User: These are the two chains I'm asking about.
Target sequence: MRGSPKLVAMSLEPLDRDAARARLRSLAEQGLIDPATLDAQLAAVDTGDPRTLALAQHGYTAAGYREDDPLVISAGWSSQRRDGAWVVPPYLDVQAKASNVRLNFLQAQAATTLIRVEVSGAMGNVKLILPAGWAVDADRLHAGMGTIRIRVSNQPAPGCPVLVLRGSLAMGNLKVRYGTRGQVRRSQRALRGRRGSVPALNPVSGAGENRG
Starting binder: SFDKAIKLIDKHLGEFSKNHKKLIKKFRKYVKKGKITDETLEEVLENFKDFSPKEKKIFKMIIKAAKS

Backbone model:
């Protein structure tokens, strides 16, 4: 990163593009971005797409880009929810200890095409709501006394991520489904209403209260 | 309510093993003080996998009551 040559003086910042390409290639080398998506993202960086640049830069400061530093979502006494816009890093640690975790991905931006999700907990439930085209691989997820119900494809559409779930819940249930027609409609309206704004890159929004 | 949780603990304490009973009694003290937090809950949760199915169900009932 240091010492990158200054070759062409455009109004854009050449170091940001070099850093973005390096990040994207590093993620792909780790198997976290499929080759076709990498090609598309590198092409977007070359044209200066600000969304792709911002997304690639997210990983330099945010949790969830290393296996030993996952994005932790822990529901101890209080439930945890992720709704609205958020960036989904490749490593999630979902802990439904004594309360529930609900992750709504309908307005989310995936940083990678492979997302590894560690699931643990005692009595809390986990609910995942996915956009169409996203997929789940739950082969390494084990049930305890509760149930696991996966109502999504295990094969992602092109350019969409797969969530690889592993671990177990002792008594809690895990449910994965696609958004309902109403949820998708509301989420699309919300995304359109954000025109001219860059989505928040801060992965934490734990202040919200769950609904029973 | 915490009062509901205390009643359930007192009703079912004898159904816990000797070692788990100690954990539940310690948890009861925190409930009585109104201090259920991630930290006070963690000790019981670390041992939860070693609870019998019956003990797990009772503790879940206690937590549900505390939240109601």
């Amino acid at each position: 990163m240091r010492g990158s040559p200054k070759l062409v003086a455009m109004s854009l910042e050449p170091l940001d593009r070099d850093a973005a390409r390096a990040r994207l290639r590093s993620l792909a080398e780790q198997g976290l971005i499929d080759p076709a998506t990498l090609d598309a993202q590198l092409a977007a960086v070359d044209t200066g797409d600000p969304r792709t640049l911002a997304l690639a830069q997210h990983g330099y400061t945010a949790a969830g880009y290393r296996e030993d530093d996952p994005l932790v979502i822990s529901a101890g006494w209080s439930s945890q929810r992720r709704d609205g816009a958020w960036v989904v890093p490749p490593y999630l640690d979902v802990q439904a200890k004594a309360s529930n975790v609900r992750l709504n991905f309908l307005q989310a931006q995936a940083a990678t095409t492979l997302i590894r999700v560690e699931v643990s907990g005692a009595m809390g439930n986990v609910k995942l709501i996915l956009p169409a085209g996203w997929a789940v691989d739950a082969d390494r997820l084990h049930a305890g006394m509760g149930t696991i119900r996966i109502r999504v494809s295990n094969q992602p559409a092109p350019g969409c991520p797969v969530l690889v779930l592993r671990g177990s819940l002792a008594m809690g249930n895990l449910k994965v489904r696609y958004g309902t027609r109403g949820q998708v409609r509301r989420s699309q309206r919300a995304l359109r209403g954000r025109r001219g704004s860059v989505p928040a890159l801060n992965p934490v929004s734990g202040a919200g209260e769950n609904r029973g | 309510s915490f009062d509901k949780a205390i009643k359930l603990i007192d009703k079912h304490l004898g159904e816990f093993s000797k070692n788990h009973k100690k954990l539940i009694k310690k948890f009861r003290k925190y409930v009585k003080k109104g201090k259920i937090t991630d930290e006070t809950l963690e000790e019981v949760l670390e041992n939860f996998k070693d609870f019998s199915p019956k003990e797990k169900k009772i503790f879940k009932m206690i937590i549900k009551a505390a939240k109601s």
What is the target, and where does the binder sit?

Reply: The target is a LiaF-like C-terminal domain-containing protein from Actinomycetota, annotated as part of the response to cell wall-active antibiotics. The site is made of loops: G76 and W77, K97 to S99, A122 and M123, M145, and A170 and M171. It is largely greasy, with an exposed tryptophan, several methionines and one positive charge at K97. The binder is a 68-residue helical minibinder, and helices 3 and 4 supply most of its contacts. Everything said here about structure or ranking comes from a model's prediction; none of it was measured in a lab.

User: Start with helix 4. What does K56Y do?

Reply: In the template, the binder's K56 lies against target M171. The variant ranks far lower, and the model no longer settles on a placement, so Y56 has no contacts to read. The ring may be too bulky here, but that is an inference.

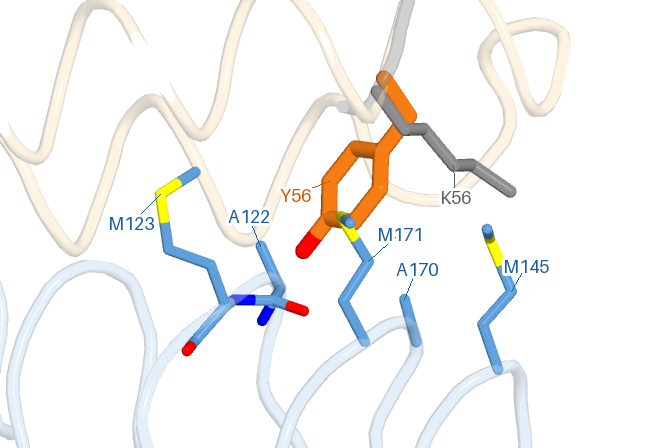
Binder swap K56Y laid onto the earlier design's pose, old side chain gray and new one orange, with target A122, M123, M145, A170 and M171 in blue. Here and below, any dashes link polar atoms that lie close in one sampled model; some don't hold up in repeat predictions, and the text doesn't count them.

User: And K56W, on the same template?

Reply: The starting contact is the same, K56 against target M171. Tryptophan also ranks far lower, again without a trustworthy pose. Like tyrosine, it trades a slim, charged chain for a large aromatic one, which this spot seems not to accommodate.

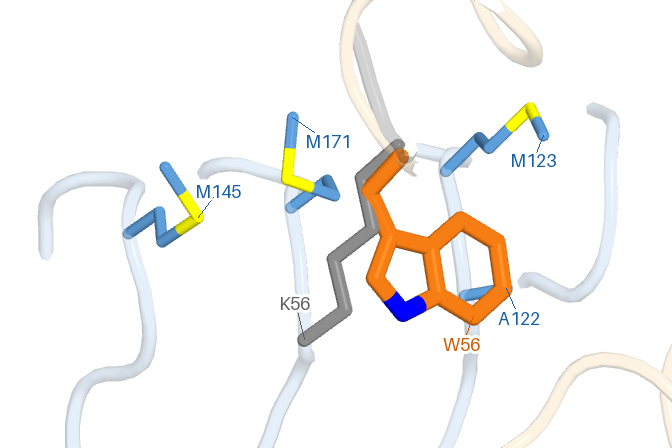
Binder swap K56W near target A122, M123, M145 and M171.

User: Now three swaps together: I36V, E42D and K56E.

Reply: Binder I36, in the loop before helix 3, packs on target W77. E42 has no lasting target contact, and K56 touches M171. Together the swaps are expected to hurt badly, and the predicted complex loses its definition. The trio can't show which swap is to blame.

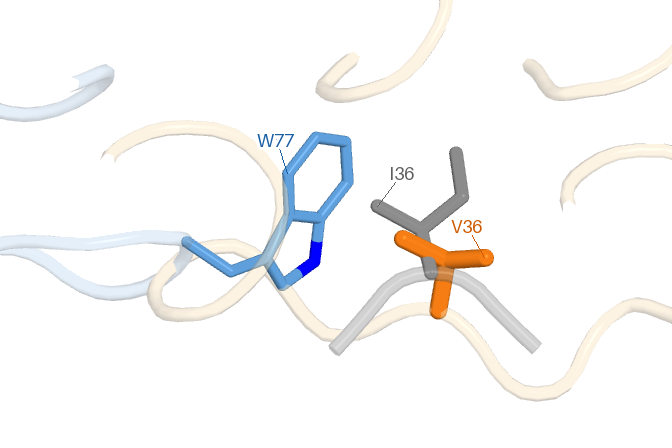
Binder swap I36V laid onto the earlier design's pose, beside target W77.

User: What about K67D, near the end of helix 4?

Reply: K67 is a busy binder residue: its side chain lies on target W77 and hydrogen-bonds to S99 and to the backbone of W77 and A98. The variant falls far below the template, with no reliable pose. Aspartate is shorter and negatively charged, so it probably can't replace that reach.

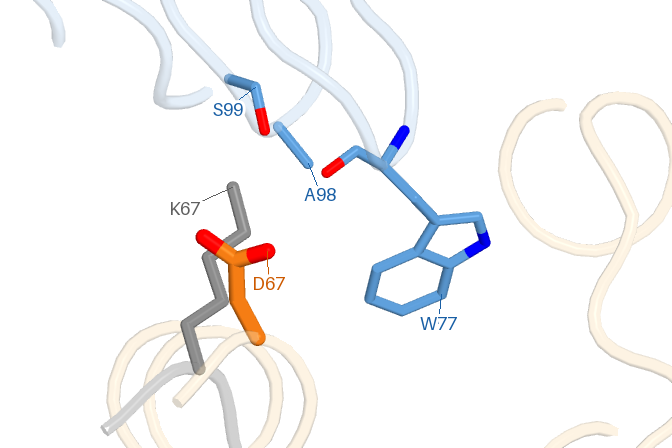
Binder swap K67D near target W77, A98 and S99.

User: E42L, then, on helix 3?

Reply: E42 makes no steady contact with the target in this template. The variant ranks lower, though not drastically so, and L42 makes no steady contact either. The contacts don't explain the drop; one possibility is that losing a negative charge matters with positive K97 on the target nearby.

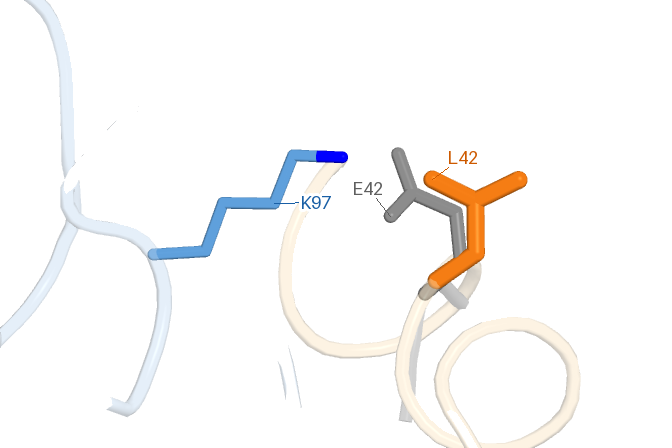
Binder swap E42L near target K97.

User: Next, I36L, D38T and F48V in one variant.

Reply: Binder I36 packs on target W77, D38 hydrogen-bonds to W77's backbone through its side chain, and F48 fills a patch formed by A122, M123, A170 and M171. The set ranks far lower and leaves no dependable interface. Valine is much smaller than phenylalanine, which may contribute, but the three effects can't be separated.

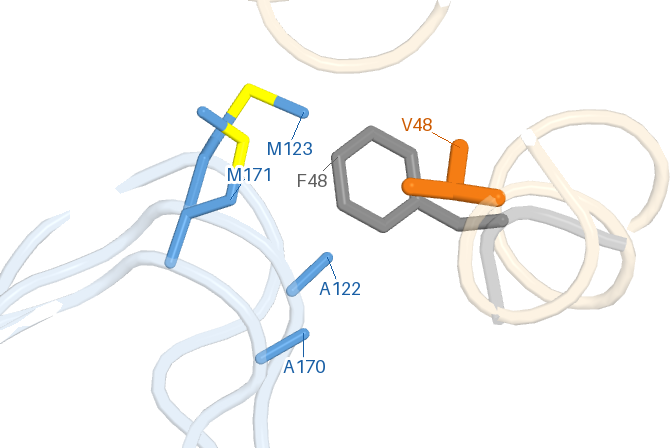
Binder swap F48V laid onto the earlier design's pose, with target A122, M123, A170 and M171.

User: And L45F, F48I and K67E?

Reply: L45 packs on target K97, F48 covers the alanine and methionine patch, and K67 holds W77, A98 and S99. Again the variant drops far below the template, and its pose can't be trusted. K67E reverses a charge at a hydrogen-bonding position, a plausible problem, but no swap can be blamed alone.

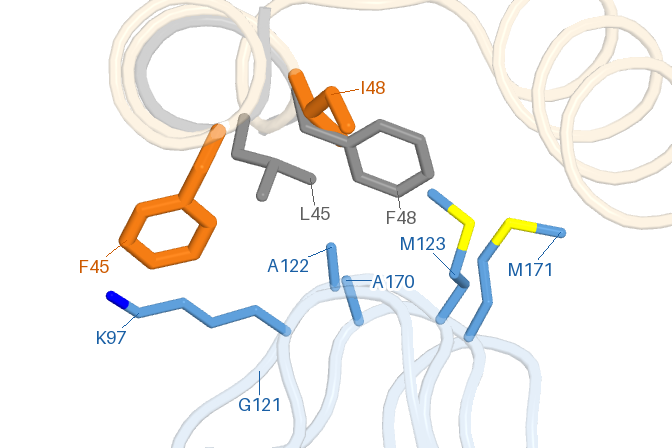
Binder swaps L45F and F48I laid onto the earlier design's pose, with target K97, G121, A122, M123, A170 and M171.

User: K60E, back on helix 4?

Reply: K60 rests against target M123 and M171. The swap is expected to hurt, by a moderate margin, yet E60 still touches both methionines. Lost contact therefore isn't the explanation; the reversed charge may be.

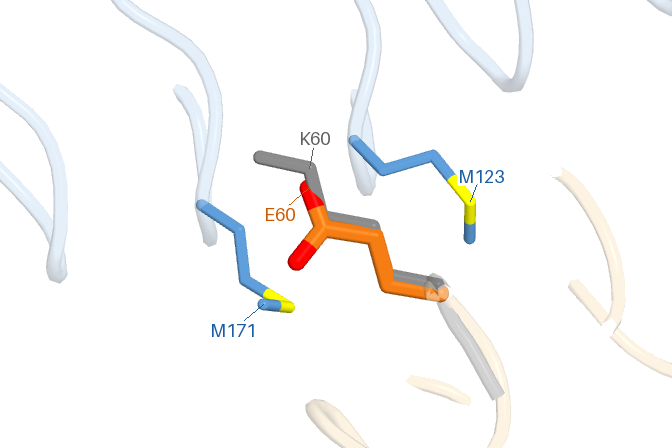
Binder swap K60E near target M123 and M171.

User: Now I36P, in the loop.

Reply: I36 packs on target W77. This variant ranks higher, so I36P is carried forward into the template. P36 still packs on W77, and now binder F27 does too, while T37's backbone hydrogen-bonds to W77 and L41 reaches G76. K67 gives up its bond to W77's backbone. Proline's stiffness may suit this loop while keeping a greasy surface against the tryptophan.

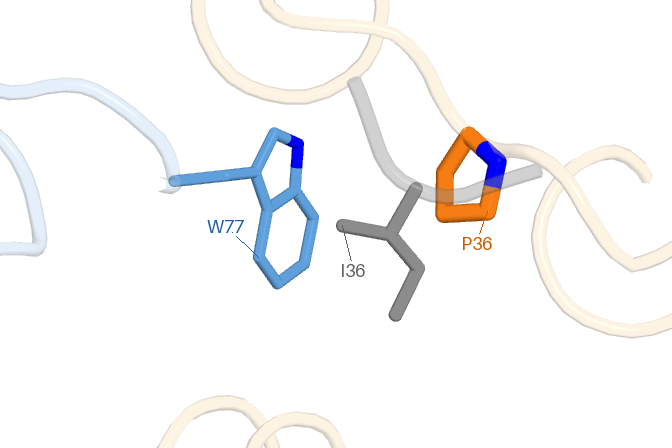
Binder swap I36P beside target W77.

User: With P36 in place, what of L45F, F48H and K57N?

Reply: In the new template, L45 packs on target K97 and A122, F48 on A122, M123, A170 and M171, and K57 on M145. The variant ranks far lower, with no pose to rely on. Histidine is more polar than phenylalanine, a likely poor match for a greasy patch, though the other two swaps may share the cost.

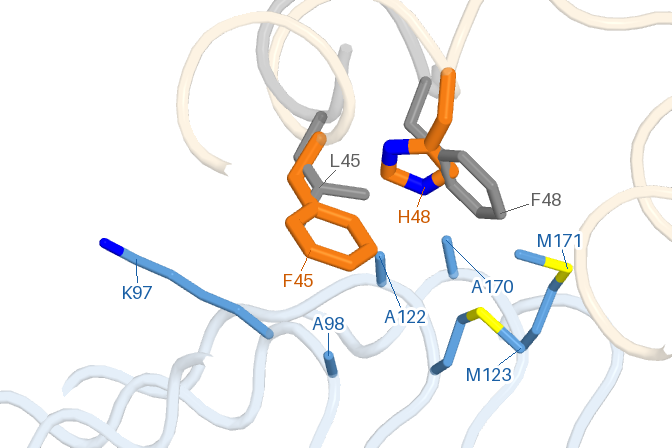
Binder swaps L45F and F48H near target K97, A98, A122, M123, A170 and M171.

User: L8I, E42D and I63V together?

Reply: L8 on helix 1 has no steady target contact. E42 now forms a salt bridge with target K97, and I63 packs on W77 and M123. The variant ranks higher, and all three swaps join the template. D42 keeps the salt bridge, while V63 keeps M123 but lets go of W77. The contacts don't account for the gain, and it can't be assigned to any one swap.

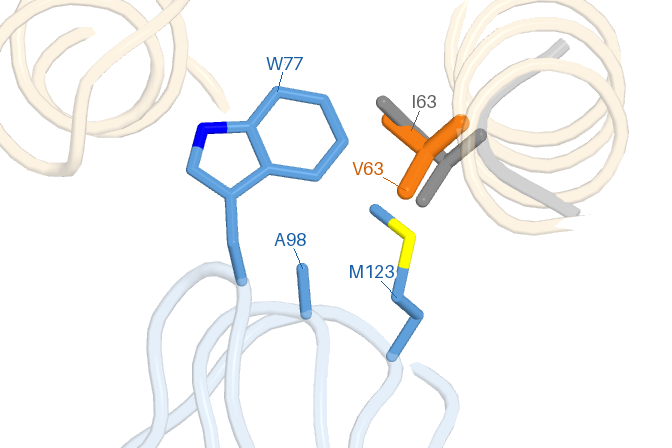
Binder swap I63V near target W77, A98 and M123.

User: On that template, K60I?

Reply: K60 packs on target M123 and M171. Isoleucine touches the same pair, but the variant ranks far lower. Nearby, F48 loses M123 and K56 loses M171. As with K60E, the positive charge is gone, which may matter more than the greasy contact that remains.

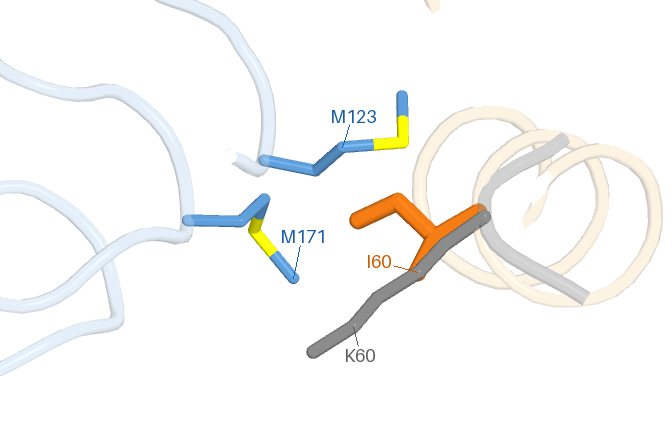
Binder swap K60I near target M123 and M171.

User: L45Q, alone?

Reply: L45 packs on target K97 and A122. The swap is expected to hurt severely, and no confident arrangement comes back. Glutamine is polar where leucine is greasy, so it probably gives up packing that helix 3 needs.

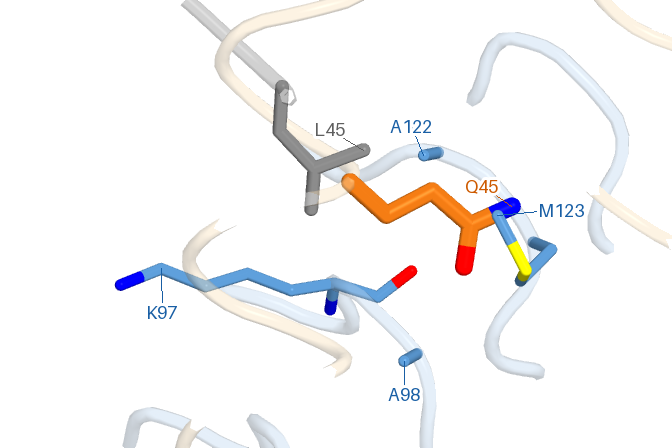
Binder swap L45Q laid onto the earlier design's pose, with target K97, A98, A122 and M123.

User: How about L41V, F48M and K56E?

Reply: Binder L41 packs on target G76, W77 and A98, F48 covers the alanine and methionine patch, and K56 touches M171. The variant lands far below the template, its interface unresolved. Two greasy side chains change shape and one charge flips, so the cause stays open.

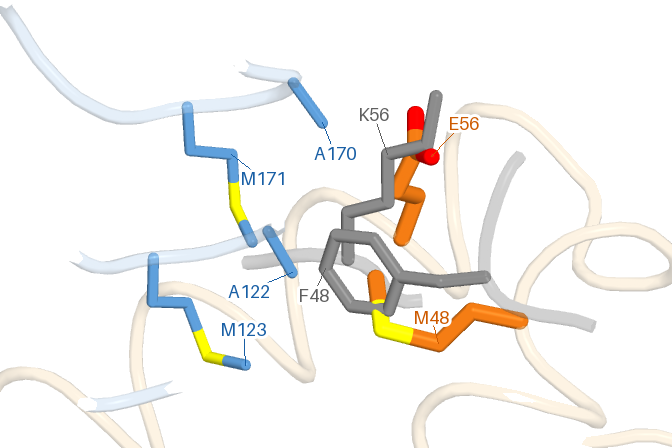
Binder swaps F48M and K56E near target A122, M123, A170 and M171.

User: F27Y, D38R and K67T?

Reply: All three binder residues meet target W77: F27 by packing, D38 by a side-chain hydrogen bond to its backbone, and K67 by packing, with further hydrogen bonds to A98's backbone and S99. Changing them together ranks far lower, with no believable pose. D38R reverses a charge and K67T shortens a long chain; either could contribute.

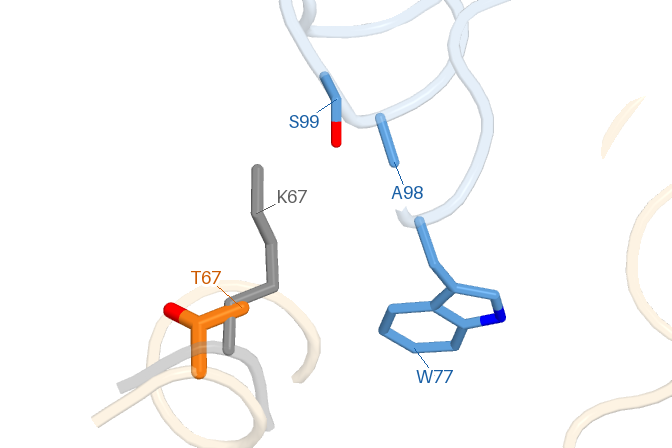
Binder swap K67T laid onto the earlier design's pose, with target W77, A98 and S99.

User: Then F27L, P36E and D38E?

Reply: F27 and P36 pack on target W77, and D38 hydrogen-bonds to its backbone. The result is again far lower, but this time there is a pose to examine. L27 still packs on W77, E36 has no steady contact, and E38 only grazes G76 and W77. Binder F2 and V31 move onto W77 and D42 packs on K97, while F48 loses both alanines and K60 loses M171. A charged residue at 36 seems a poor partner for the tryptophan, though the swaps came as a set.

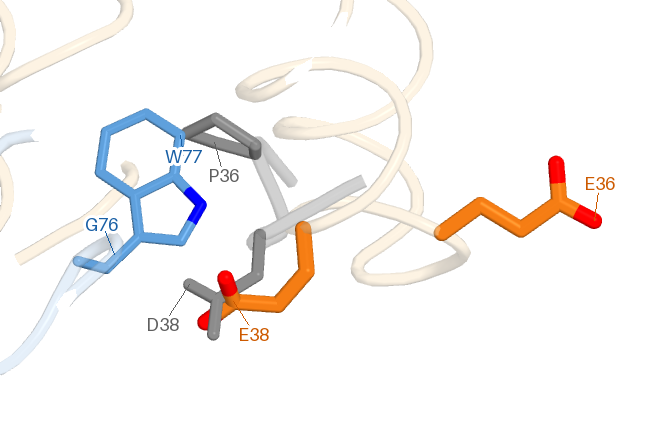
Binder swaps P36E and D38E near target G76 and W77.

User: K67I, by itself?

Reply: K67 packs on target W77 and hydrogen-bonds to S99 and A98's backbone. The variant ranks far lower. I67 packs on W77 and A98, but its side chain can't hydrogen-bond, which is the likely loss; K56 also comes away from M171.

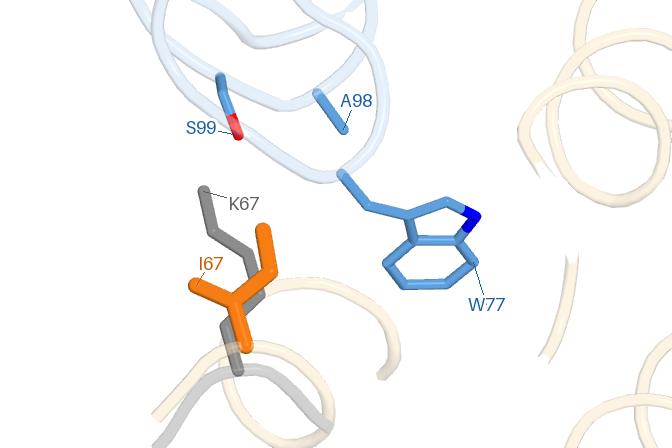
Binder swap K67I near target W77, A98 and S99.

User: And P36R, L41F and K60S?

Reply: P36 packs on target W77, L41 on G76, W77 and A98, and K60 on M123 and M171. This set, too, ranks far lower. R36 stays on W77, F41 loses G76, S60 keeps only M171, and D38's bond to W77's backbone disappears. Serine is too short to replace lysine's reach, but the blame can't be divided.

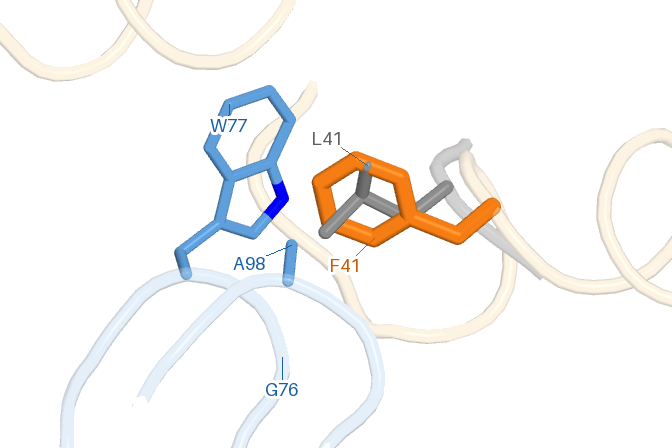
Binder swap L41F near target G76, W77 and A98.

User: So which design finishes on top?

Reply: The template that came out of L8I, E42D and I63V, which also carries I36P. It is predicted to rank far above the starting design, with a confidently modelled interface.
Final binder: SFDKAIKIIDKHLGEFSKNHKKLIKKFRKYVKKGKPTDETLDEVLENFKDFSPKEKKIFKMIVKAAKS

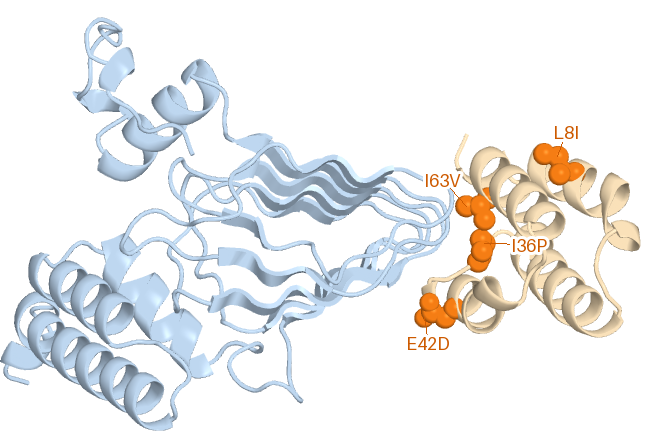
The whole final complex, target pale blue and binder pale orange, with the side chains that differ from the start as orange spheres.

User: What does this target want from a binder?

Reply: The predictions favor a greasy surface around target W77, edged with well-placed charges. At binder position 36, proline is the one swap that helps on its own; valine, leucine, glutamate and arginine appear only in sets that rank lower. F27 and L41 add packing on W77, and D38 bonds to its backbone. Every set that changes these three does worse, but none isolates them.

K67 has the clearest case: it needs a long side chain that can both pack and hydrogen-bond, and aspartate and isoleucine each fail alone in the predictions. At 42, an acid suits target K97. Leucine ranks lower there, while aspartate keeps the salt bridge in the best design, though its own share of that gain is unknown.

L45 should stay greasy, since glutamine alone is expected to hurt badly; phenylalanine there was tried only in losing sets. F48 fills the patch of A122, M123, A170 and M171, and valine, isoleucine, histidine and methionine all sit in sets that fall far behind, so keeping phenylalanine is the cautious choice.

Along helix 4, keep lysine at 56 and 60. Avoid tyrosine or tryptophan at 56, and glutamate or isoleucine at 60, even though both of those still touch the methionines. Contact alone, then, is not a reliable guide to rank here.